The binder covers a β-sheet face of a histidine kinase from Actinomycetes, possibly a single domain of the protein. The strands display acidic side chains beside aromatic and aliphatic ones, with charged loops at the edges. The binder is a 119-residue nanobody. All structures and outcomes here are computed, and none has been checked by experiment.

Target sequence: MLTDRGLDAALSALSARCTVPVDVEVDLPARPAAAIEGIAYFTVSELLQNISKHSGARRASVDVWKVEGRLMLQVFDDGRGGADASAGSGLAGLGERLDAVDGILVVESPVGGPTVVTAELPWRG

Starting nanobody: QVQLVESGGGLVQAGGSLRLSCAASGSDFITYPAGWYRQAPGKQRELVATIALDGTAYYADSVKGRFTISRDNAKNTVYLQMNSLKPEDTAVYYCRHKVIEGGELGIYWGQGTQVTVSS

Modelled complex:
């Protein structure tokens, strides 16, 4: 799916399998480097799994766009919040994976919600 | 239900300016990141600008330095100041808001406002 059809098709397919309704908006002028595209896909997959398993959300959204030579993605859910970004957590591991490619993961998840996770990745790997 | 009303579009000569506004109306909601998108005839809709709740703004490369997104949280309104307009900016402009209403995420689009830039 990802290799042939790009992020819009791949993320839409992921979102259709999520137990929570997910709105997907992909706004990219072209495809990023294949390695970066794969990391973006993996990141959304992991975040949607967390939403399905832990959030109590009724709805979520996925947005992907390009700005100033960076691929941006954001996953927003209306769940209970309080997501754990501490060392040893799944979110910390995801942050480390992104850091390895000069990416950044920012988690905003107050208790009571919502949860907003933003990832910035280089356009070229 | 939240409703979005765009205004401020119109016809302008190249080099001119326009200011778009998008007001979210309804009862008892909290607004989150908002954005402006545009669609020219025969093209896919594209992101123009987004603004986070904390005021952090992101711009498409094609408009950076010329456009400024801002928000007024008291009025639930987001603005797009468009300066140094070019014929390539001609499109229908749509605003998009994410809101929490009654604990549930809602994603709303405006109906669009036409911007036409003549050379």
């Amino acid at each position: 799916m990802l290799t042939d059809r790009g992020l819009d098709a791949a993320l839409s397919a992921l979102s259709a399998r999520c137990t929570v309704p997910v709105d997907v908006e992909v706004d990219l002028p072209a495809r990023p480097a294949a390695a970066i595209e794969g990391i973006a896909y993996f990141t959304v997959s992991e975040l949607l799994q967390n939403i399905s398993k832990h959030s109590g959300a009724r709805r979520a959204s996925v947005d992907v766009w390009k700005v100033e030579g960076r691929l941006m993605l954001q996953v927003f859910d209306d769940g209970r919040g309080g997501a754990d970004a501490s060392a040893g957590s799944g979110l910390a591991g995801l942050g480390e994976r992104l850091d390895a490619v000069d990416g950044i993961l920012v988690v905003e998840s107050p208790v009571g919600g919502p949860t907003v996770v933003t990832a910035e990745l280089p356009w070229r790997g | 239900q939240v409703q979005l009303v765009e205004s401020g579009g119109g016809l302008v000569q190249a080099g001119g300016s326009l200011r778009l506004s998008c007001a979210a109306s309804g009862s008892d909601f909290i607004t989150y990141p908002a954005g402006w998108y545009r669609q020219a005839p025969g093209k896919q809709r594209e992101l123009v600008a987004t603004i986070a709740l904390d005021g952090t703004a992101y711009y498409a490369d094609s408009v950076k330095g010329r456009f400024t997104i801002s928000r007024d949280n008291a009025k639930n309104t987001v603005y797009l100041q468009m300066n140094s307009l070019k014929p390539e900016d001609t499109a229908v402009y749509y605003c998009r808001h994410k809101v929490i209403e009654g604990g549930e995420l809602g994603i709303y689009w405006g109906q669009g406002t036409q911007v036409t830039v003549s050379s």

Numbering runs sequentially along each chain, without an antibody scheme. Each step is made on the incumbent, the best design so far, and compared with it.

## Step 1: K98Q

K98Q, in CDR3, is predicted to destabilize the complex severely. The lysine hydrogen-bonds to target S61, forms a salt bridge with D63 and packs on F76; with glutamine, the model finds no reliable binding mode. Glutamine can hydrogen-bond but is neutral, so this design may need the positive charge near D63.

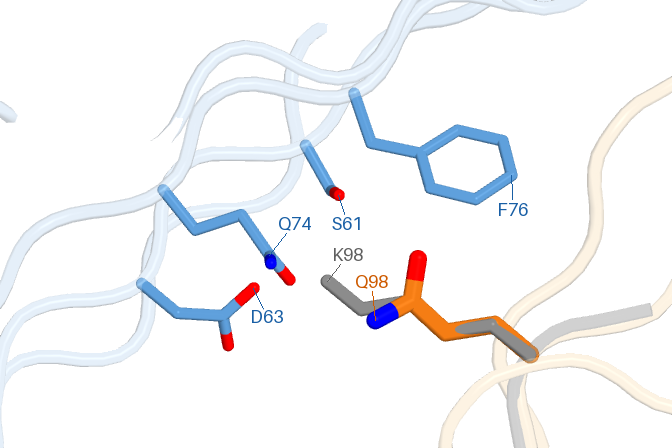
K98Q laid onto the earlier pose near target S61, D63, Q74 and F76, with the old side chain gray, the new one orange and target residues blue. The close-ups each come from a single predicted structure, whose polar contacts are dashed; the text follows the consensus of the predictions, so the two can differ.

## Step 2: L105G

L105G, also in CDR3, comes out far behind in the prediction. The leucine nestles against target R59, A60, F76 and D78, and its backbone hydrogen-bonds to D78. The variant has no convincing placement, probably because glycine empties that niche and loosens the loop.

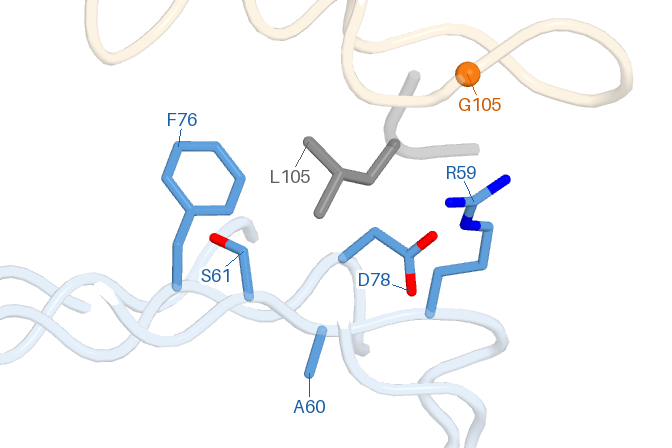
L105G overlaid on the earlier pose, with target R59, A60, F76 and D78.

## Step 3: L105R

L105R is strongly disfavored by the calculation, which again settles on no dependable pose. Arginine could in principle pair with target D78, but it also brings charge close to R59 and F76. The niche seems to suit a compact hydrophobic side chain.

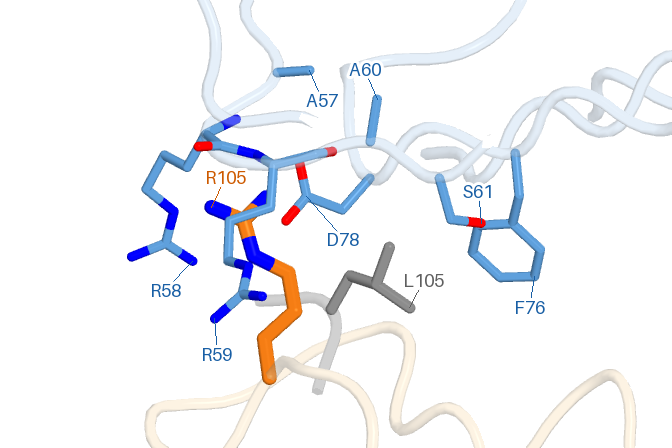
L105R overlaid on the earlier pose, with target R58, R59, F76 and D78.

## Step 4: Y58R

Y58R, in CDR2, comes out about level in the prediction. Arginine keeps the tyrosine's packing on target V67 and M72 and adds salt bridges to E68 and E120. Elsewhere, binder L47, Y59 and K98 gain contacts with target V67, E68 and Q74 respectively, while binder W109 loses target E25. Exposed salt bridges may barely repay the cost of shedding water. The incumbent stays.

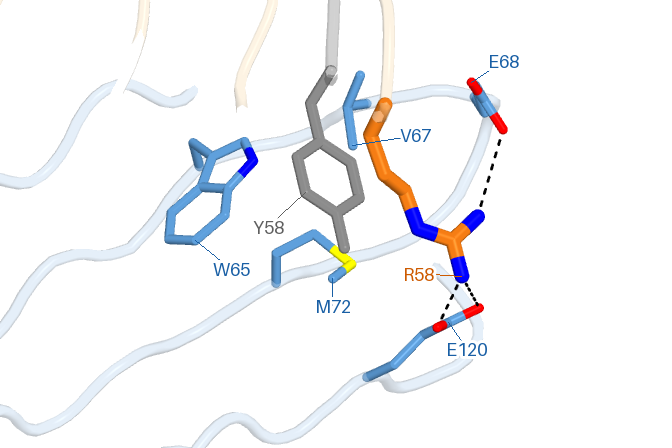
Y58R with target W65, V67, E68, M72 and E120.

## Step 5: Y32D

With Y32D in CDR1, the nanobody is much less likely to bind, by the model. The tyrosine rests on target F76 and P114, whereas the aspartate variant cannot be placed with confidence. A short carboxylate is presumably a poor partner for two nonpolar rings.

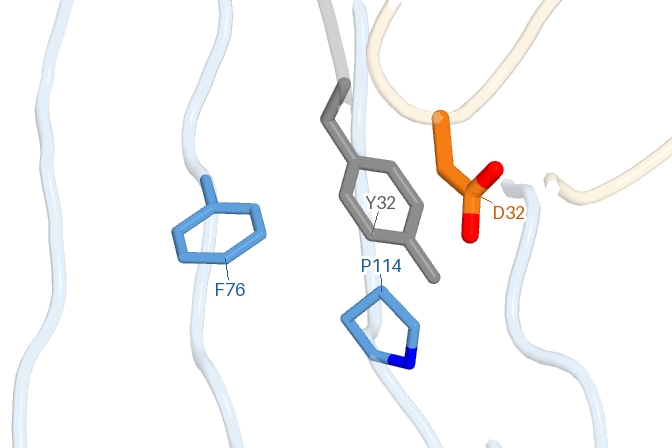
Y32D with target F76 and P114.

## Step 6: R96N

The calculation heavily disfavors R96N, at the base of CDR3. The arginine forms salt bridges to target D23 and D63 and lies against E25. Asparagine has neither the reach nor the charge for this acidic cluster, which likely explains why no clear pose emerges.

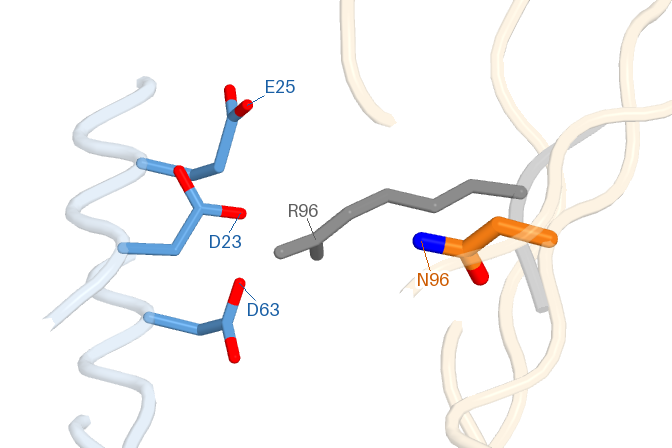
R96N with target D23, E25 and D63.

## Step 7: Y32P, E104K and L105W

Together, Y32P, E104K and L105W fall far behind in the prediction, without a trustworthy pose. Proline removes the aromatic ring from target F76 and P114, lysine replaces a CDR3 glutamate that pairs with target R58, and tryptophan may overfill the leucine's niche. Any of them could be responsible.

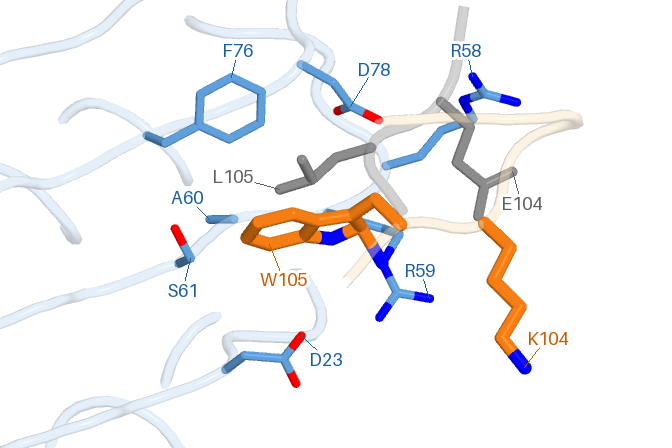
L105W and E104K with target R58, R59, F76 and D78.

## Step 8: R96W

R96W is predicted to destabilize the complex greatly, leaving its arrangement uncertain. Tryptophan is large but cannot replace the salt bridges to target D23 and D63. Taken with the asparagine result, this suggests that bulk is no substitute for charge here.

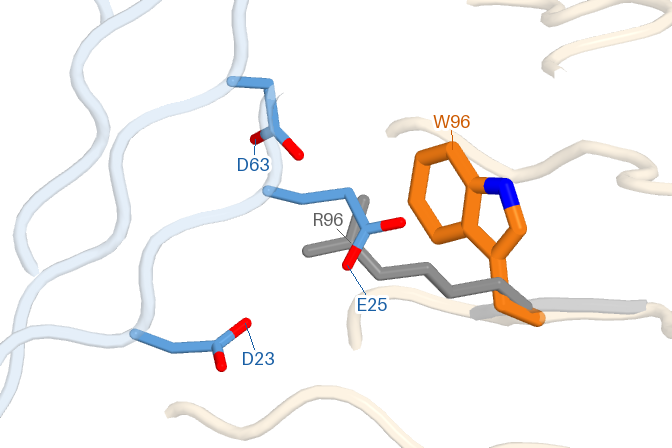
R96W overlaid on the earlier pose, with target D23, E25 and D63.

## Step 9: I107L

I107L, late in CDR3, makes binding far less likely by the model. The isoleucine packs only on target D23, yet its isomer yields no reliable pose. That contact does not explain so large an effect; perhaps β-branching helps shape the loop.

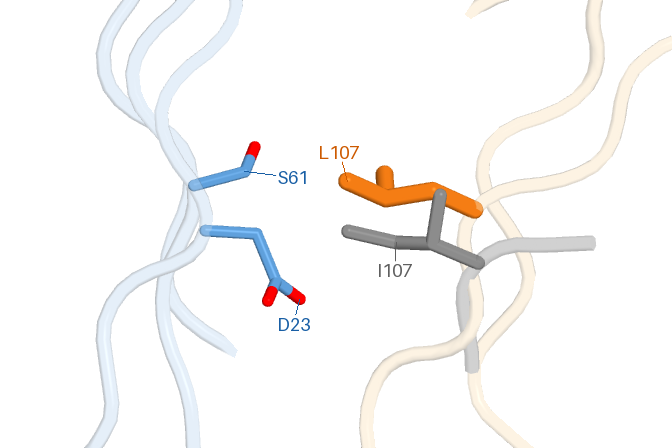
I107L with target D23 and S61.

## Step 10: K98H

K98H is sharply disfavored by the calculation, and its placement is unresolved. Histidine is shorter than lysine, stiffer and mostly neutral, so it probably cannot reproduce the links to target S61 and D63. As with glutamine, the region around D63 would lose a positive charge.

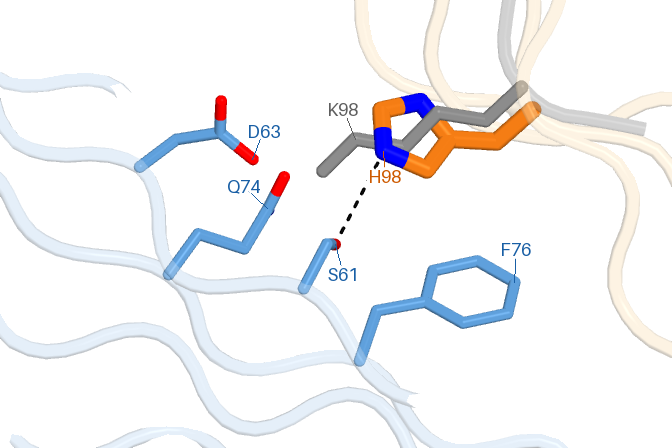
K98H with target S61, D63, Q74 and F76.

## Step 11: G103Q

G103Q, at the CDR3 tip, comes out behind in the prediction. The glycine backbone hydrogen-bonds to target R58, while the variant lacks a well-defined pose. The turn may need backbone angles that glycine adopts more easily.

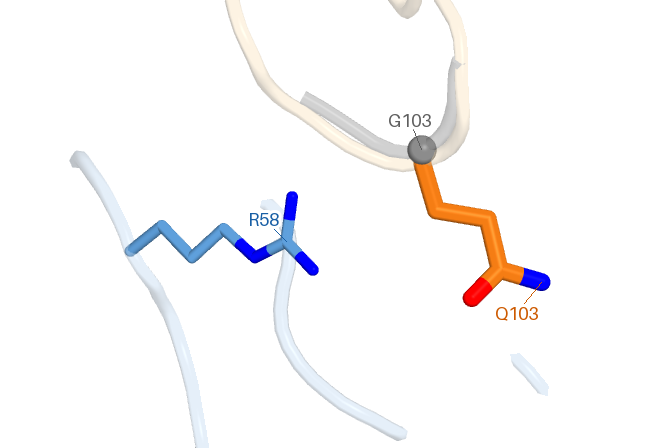
G103Q with target R58.

## Step 12: P33N

P33N, in CDR1, is predicted to stabilize the complex substantially. Proline only grazes target Q74 and F76, whereas asparagine hydrogen-bonds to Q74. A polar partner for that glutamine is the likely benefit, though releasing proline's backbone constraint may also help. This design becomes the incumbent.

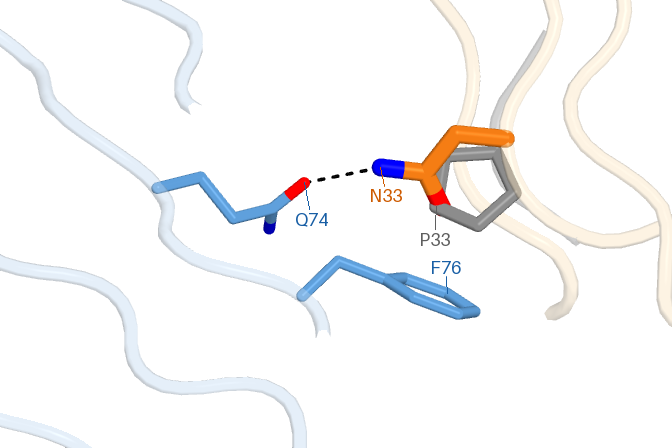
P33N with target Q74 and F76.

## Step 13: E104A

E104A leaves the nanobody much less likely to bind, by the model. The glutamate packs along target R58 and R59 and forms a salt bridge with R58; alanine merely brushes R58 and D78. Binder I100 gains target P114, and binder R96 stops packing on E25. This isolated change suggests that the acid helps fasten CDR3 to the basic loop.

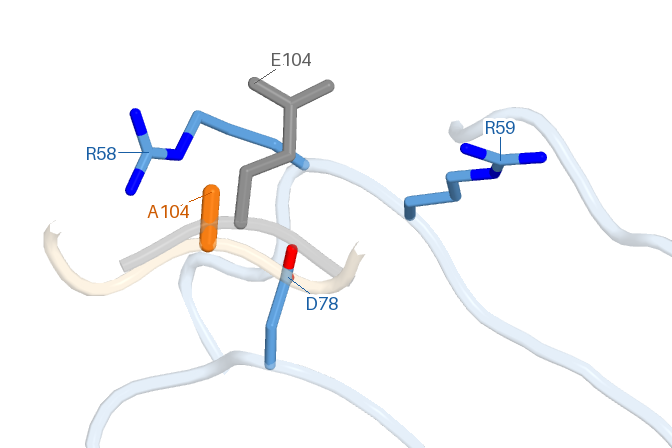
E104A with target R58, R59 and D78.

## Step 14: Y58W

The calculation favors Y58W. In the incumbent, the tyrosine touches target W65, V67 and M72. Tryptophan keeps all three, and binder T50 now packs on W65 too. The broader ring probably covers this hydrophobic patch more fully, and the substitution is carried forward with N33.

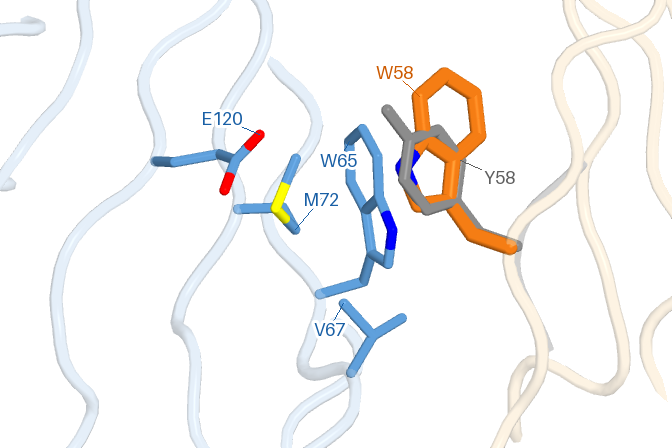
Y58W with target W65, V67, M72 and E120.

## Step 15: K98Q

K98Q, now made alongside N33 and W58, comes out far behind in the prediction. The lysine still engages target S61 and D63, and without it no credible pose is found. Neither retained substitution supplies a charge that could take over at D63.

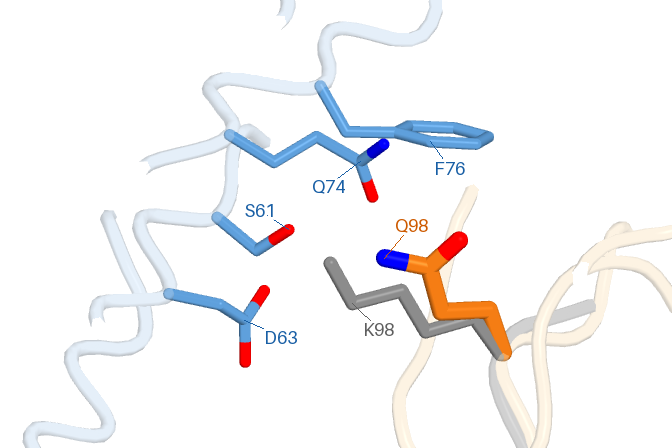
K98Q overlaid on the earlier pose, with target S61, D63, Q74 and F76.

## Step 16: Y32F, W58V and E104K

The combination of Y32F, W58V and E104K is predicted to destabilize the complex markedly, and the model cannot place it reliably. Phenylalanine keeps a ring for target F76 and P114, but valine offers less surface to W65, V67 and M72, and lysine brings like charge toward target R58. The charge reversal is a plausible culprit, though it is not isolated.

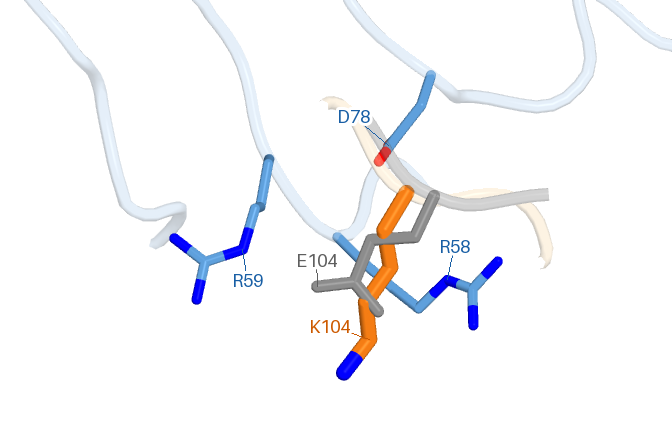
E104K overlaid on the earlier pose, with target R58, R59 and D78.

## Step 17: N33R, K98Q and G102D

N33R, K98Q and G102D together come out ahead in the prediction. Binder R33 keeps the hydrogen bond to target Q74, packs on D63, W65 and Q74, and forms a salt bridge with D63. Binder Q98 gives up the lysine's salt bridge but hydrogen-bonds to target S61, D63 and Q74 and packs on F76. At the CDR3 tip, D102 loses the glycine's backbone bond to target R58 and makes no lasting contact, while binder I100 gains target P114.

K98Q alone was strongly disfavored twice, so R33 plausibly takes over the pairing with D63, making glutamine acceptable. No variant separates out the source of the gain, and all three substitutions enter the incumbent.

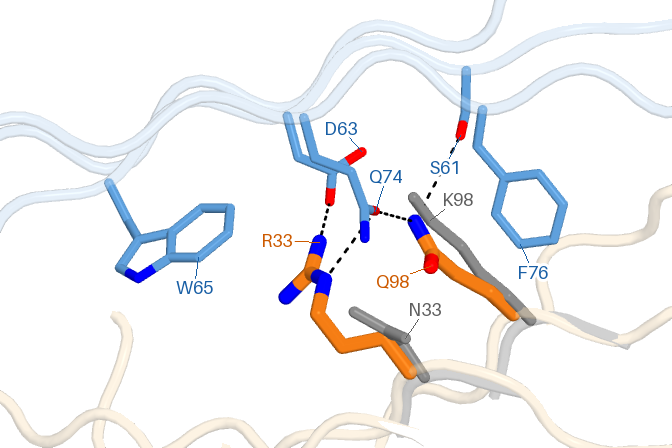
K98Q and N33R with target S61, D63, W65, Q74 and F76.

## Step 18: E104H

E104H is strongly disfavored by the calculation. Histidine packs on and hydrogen-bonds to target R58, but the salt bridge and the R59 contact disappear. Binder Q98 also loses its bond to target Q74, while binder K64 gains packing on E68. As with alanine, the missing negative charge is the likely cost.

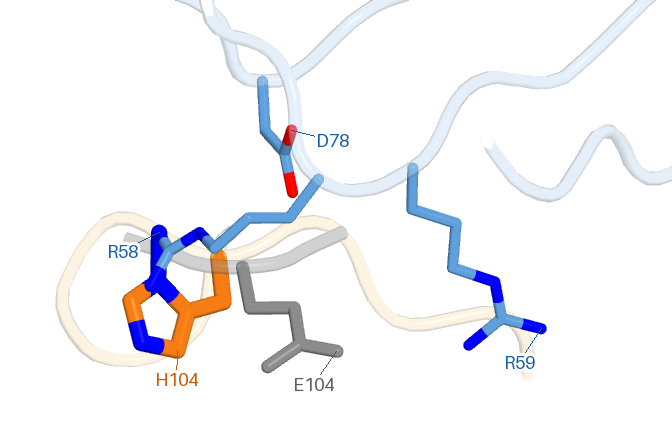
E104H with target R58, R59 and D78.

## What this target wants

The best design is that of step 17, carrying P33R, Y58W, K98Q and G102D relative to the start. It comes out far ahead of the starting nanobody in the prediction, with a confidently modelled interface.

Final nanobody: QVQLVESGGGLVQAGGSLRLSCAASGSDFITYRAGWYRQAPGKQRELVATIALDGTAWYADSVKGRFTISRDNAKNTVYLQMNSLKPEDTAVYYCRHQVIEDGELGIYWGQGTQVTVSS

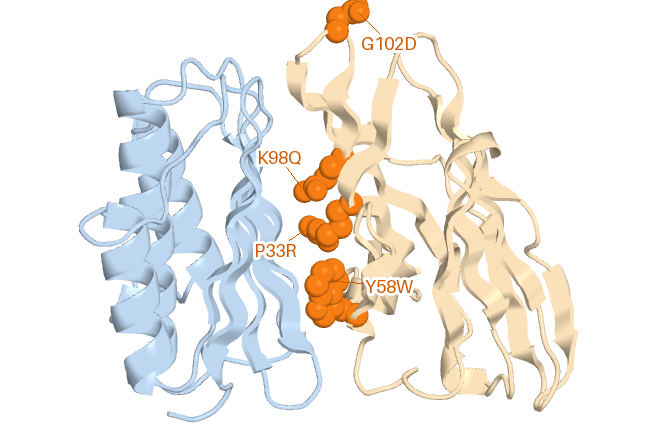
The final complex, with the target pale blue, the binder pale orange and side chains that differ from the start as orange spheres.

The predictions favor matching charges across this face. Binder R96 meets target D23 and D63, and D63 appears to want another cation, from either K98 or R33. Position 33 does well with a hydrogen-bonding partner for target Q74, and position 104 with glutamate facing target R58. The framework salt bridges, from binder R45, D61 and K64 to target E25, K66 and E68, persist but were never varied.

For packing, the predictions favor tryptophan at binder position 58 over target W65, V67 and M72, tyrosine at 32 against F76 and P114, and leucine at 105 beside A60 and F76. They argue against neutralizing 96 or 104, removing K98 without a replacement charge, putting an acid at 32, and emptying or charging the niche at 105. Binder G103 and I107 are also best left alone, possibly because they shape CDR3.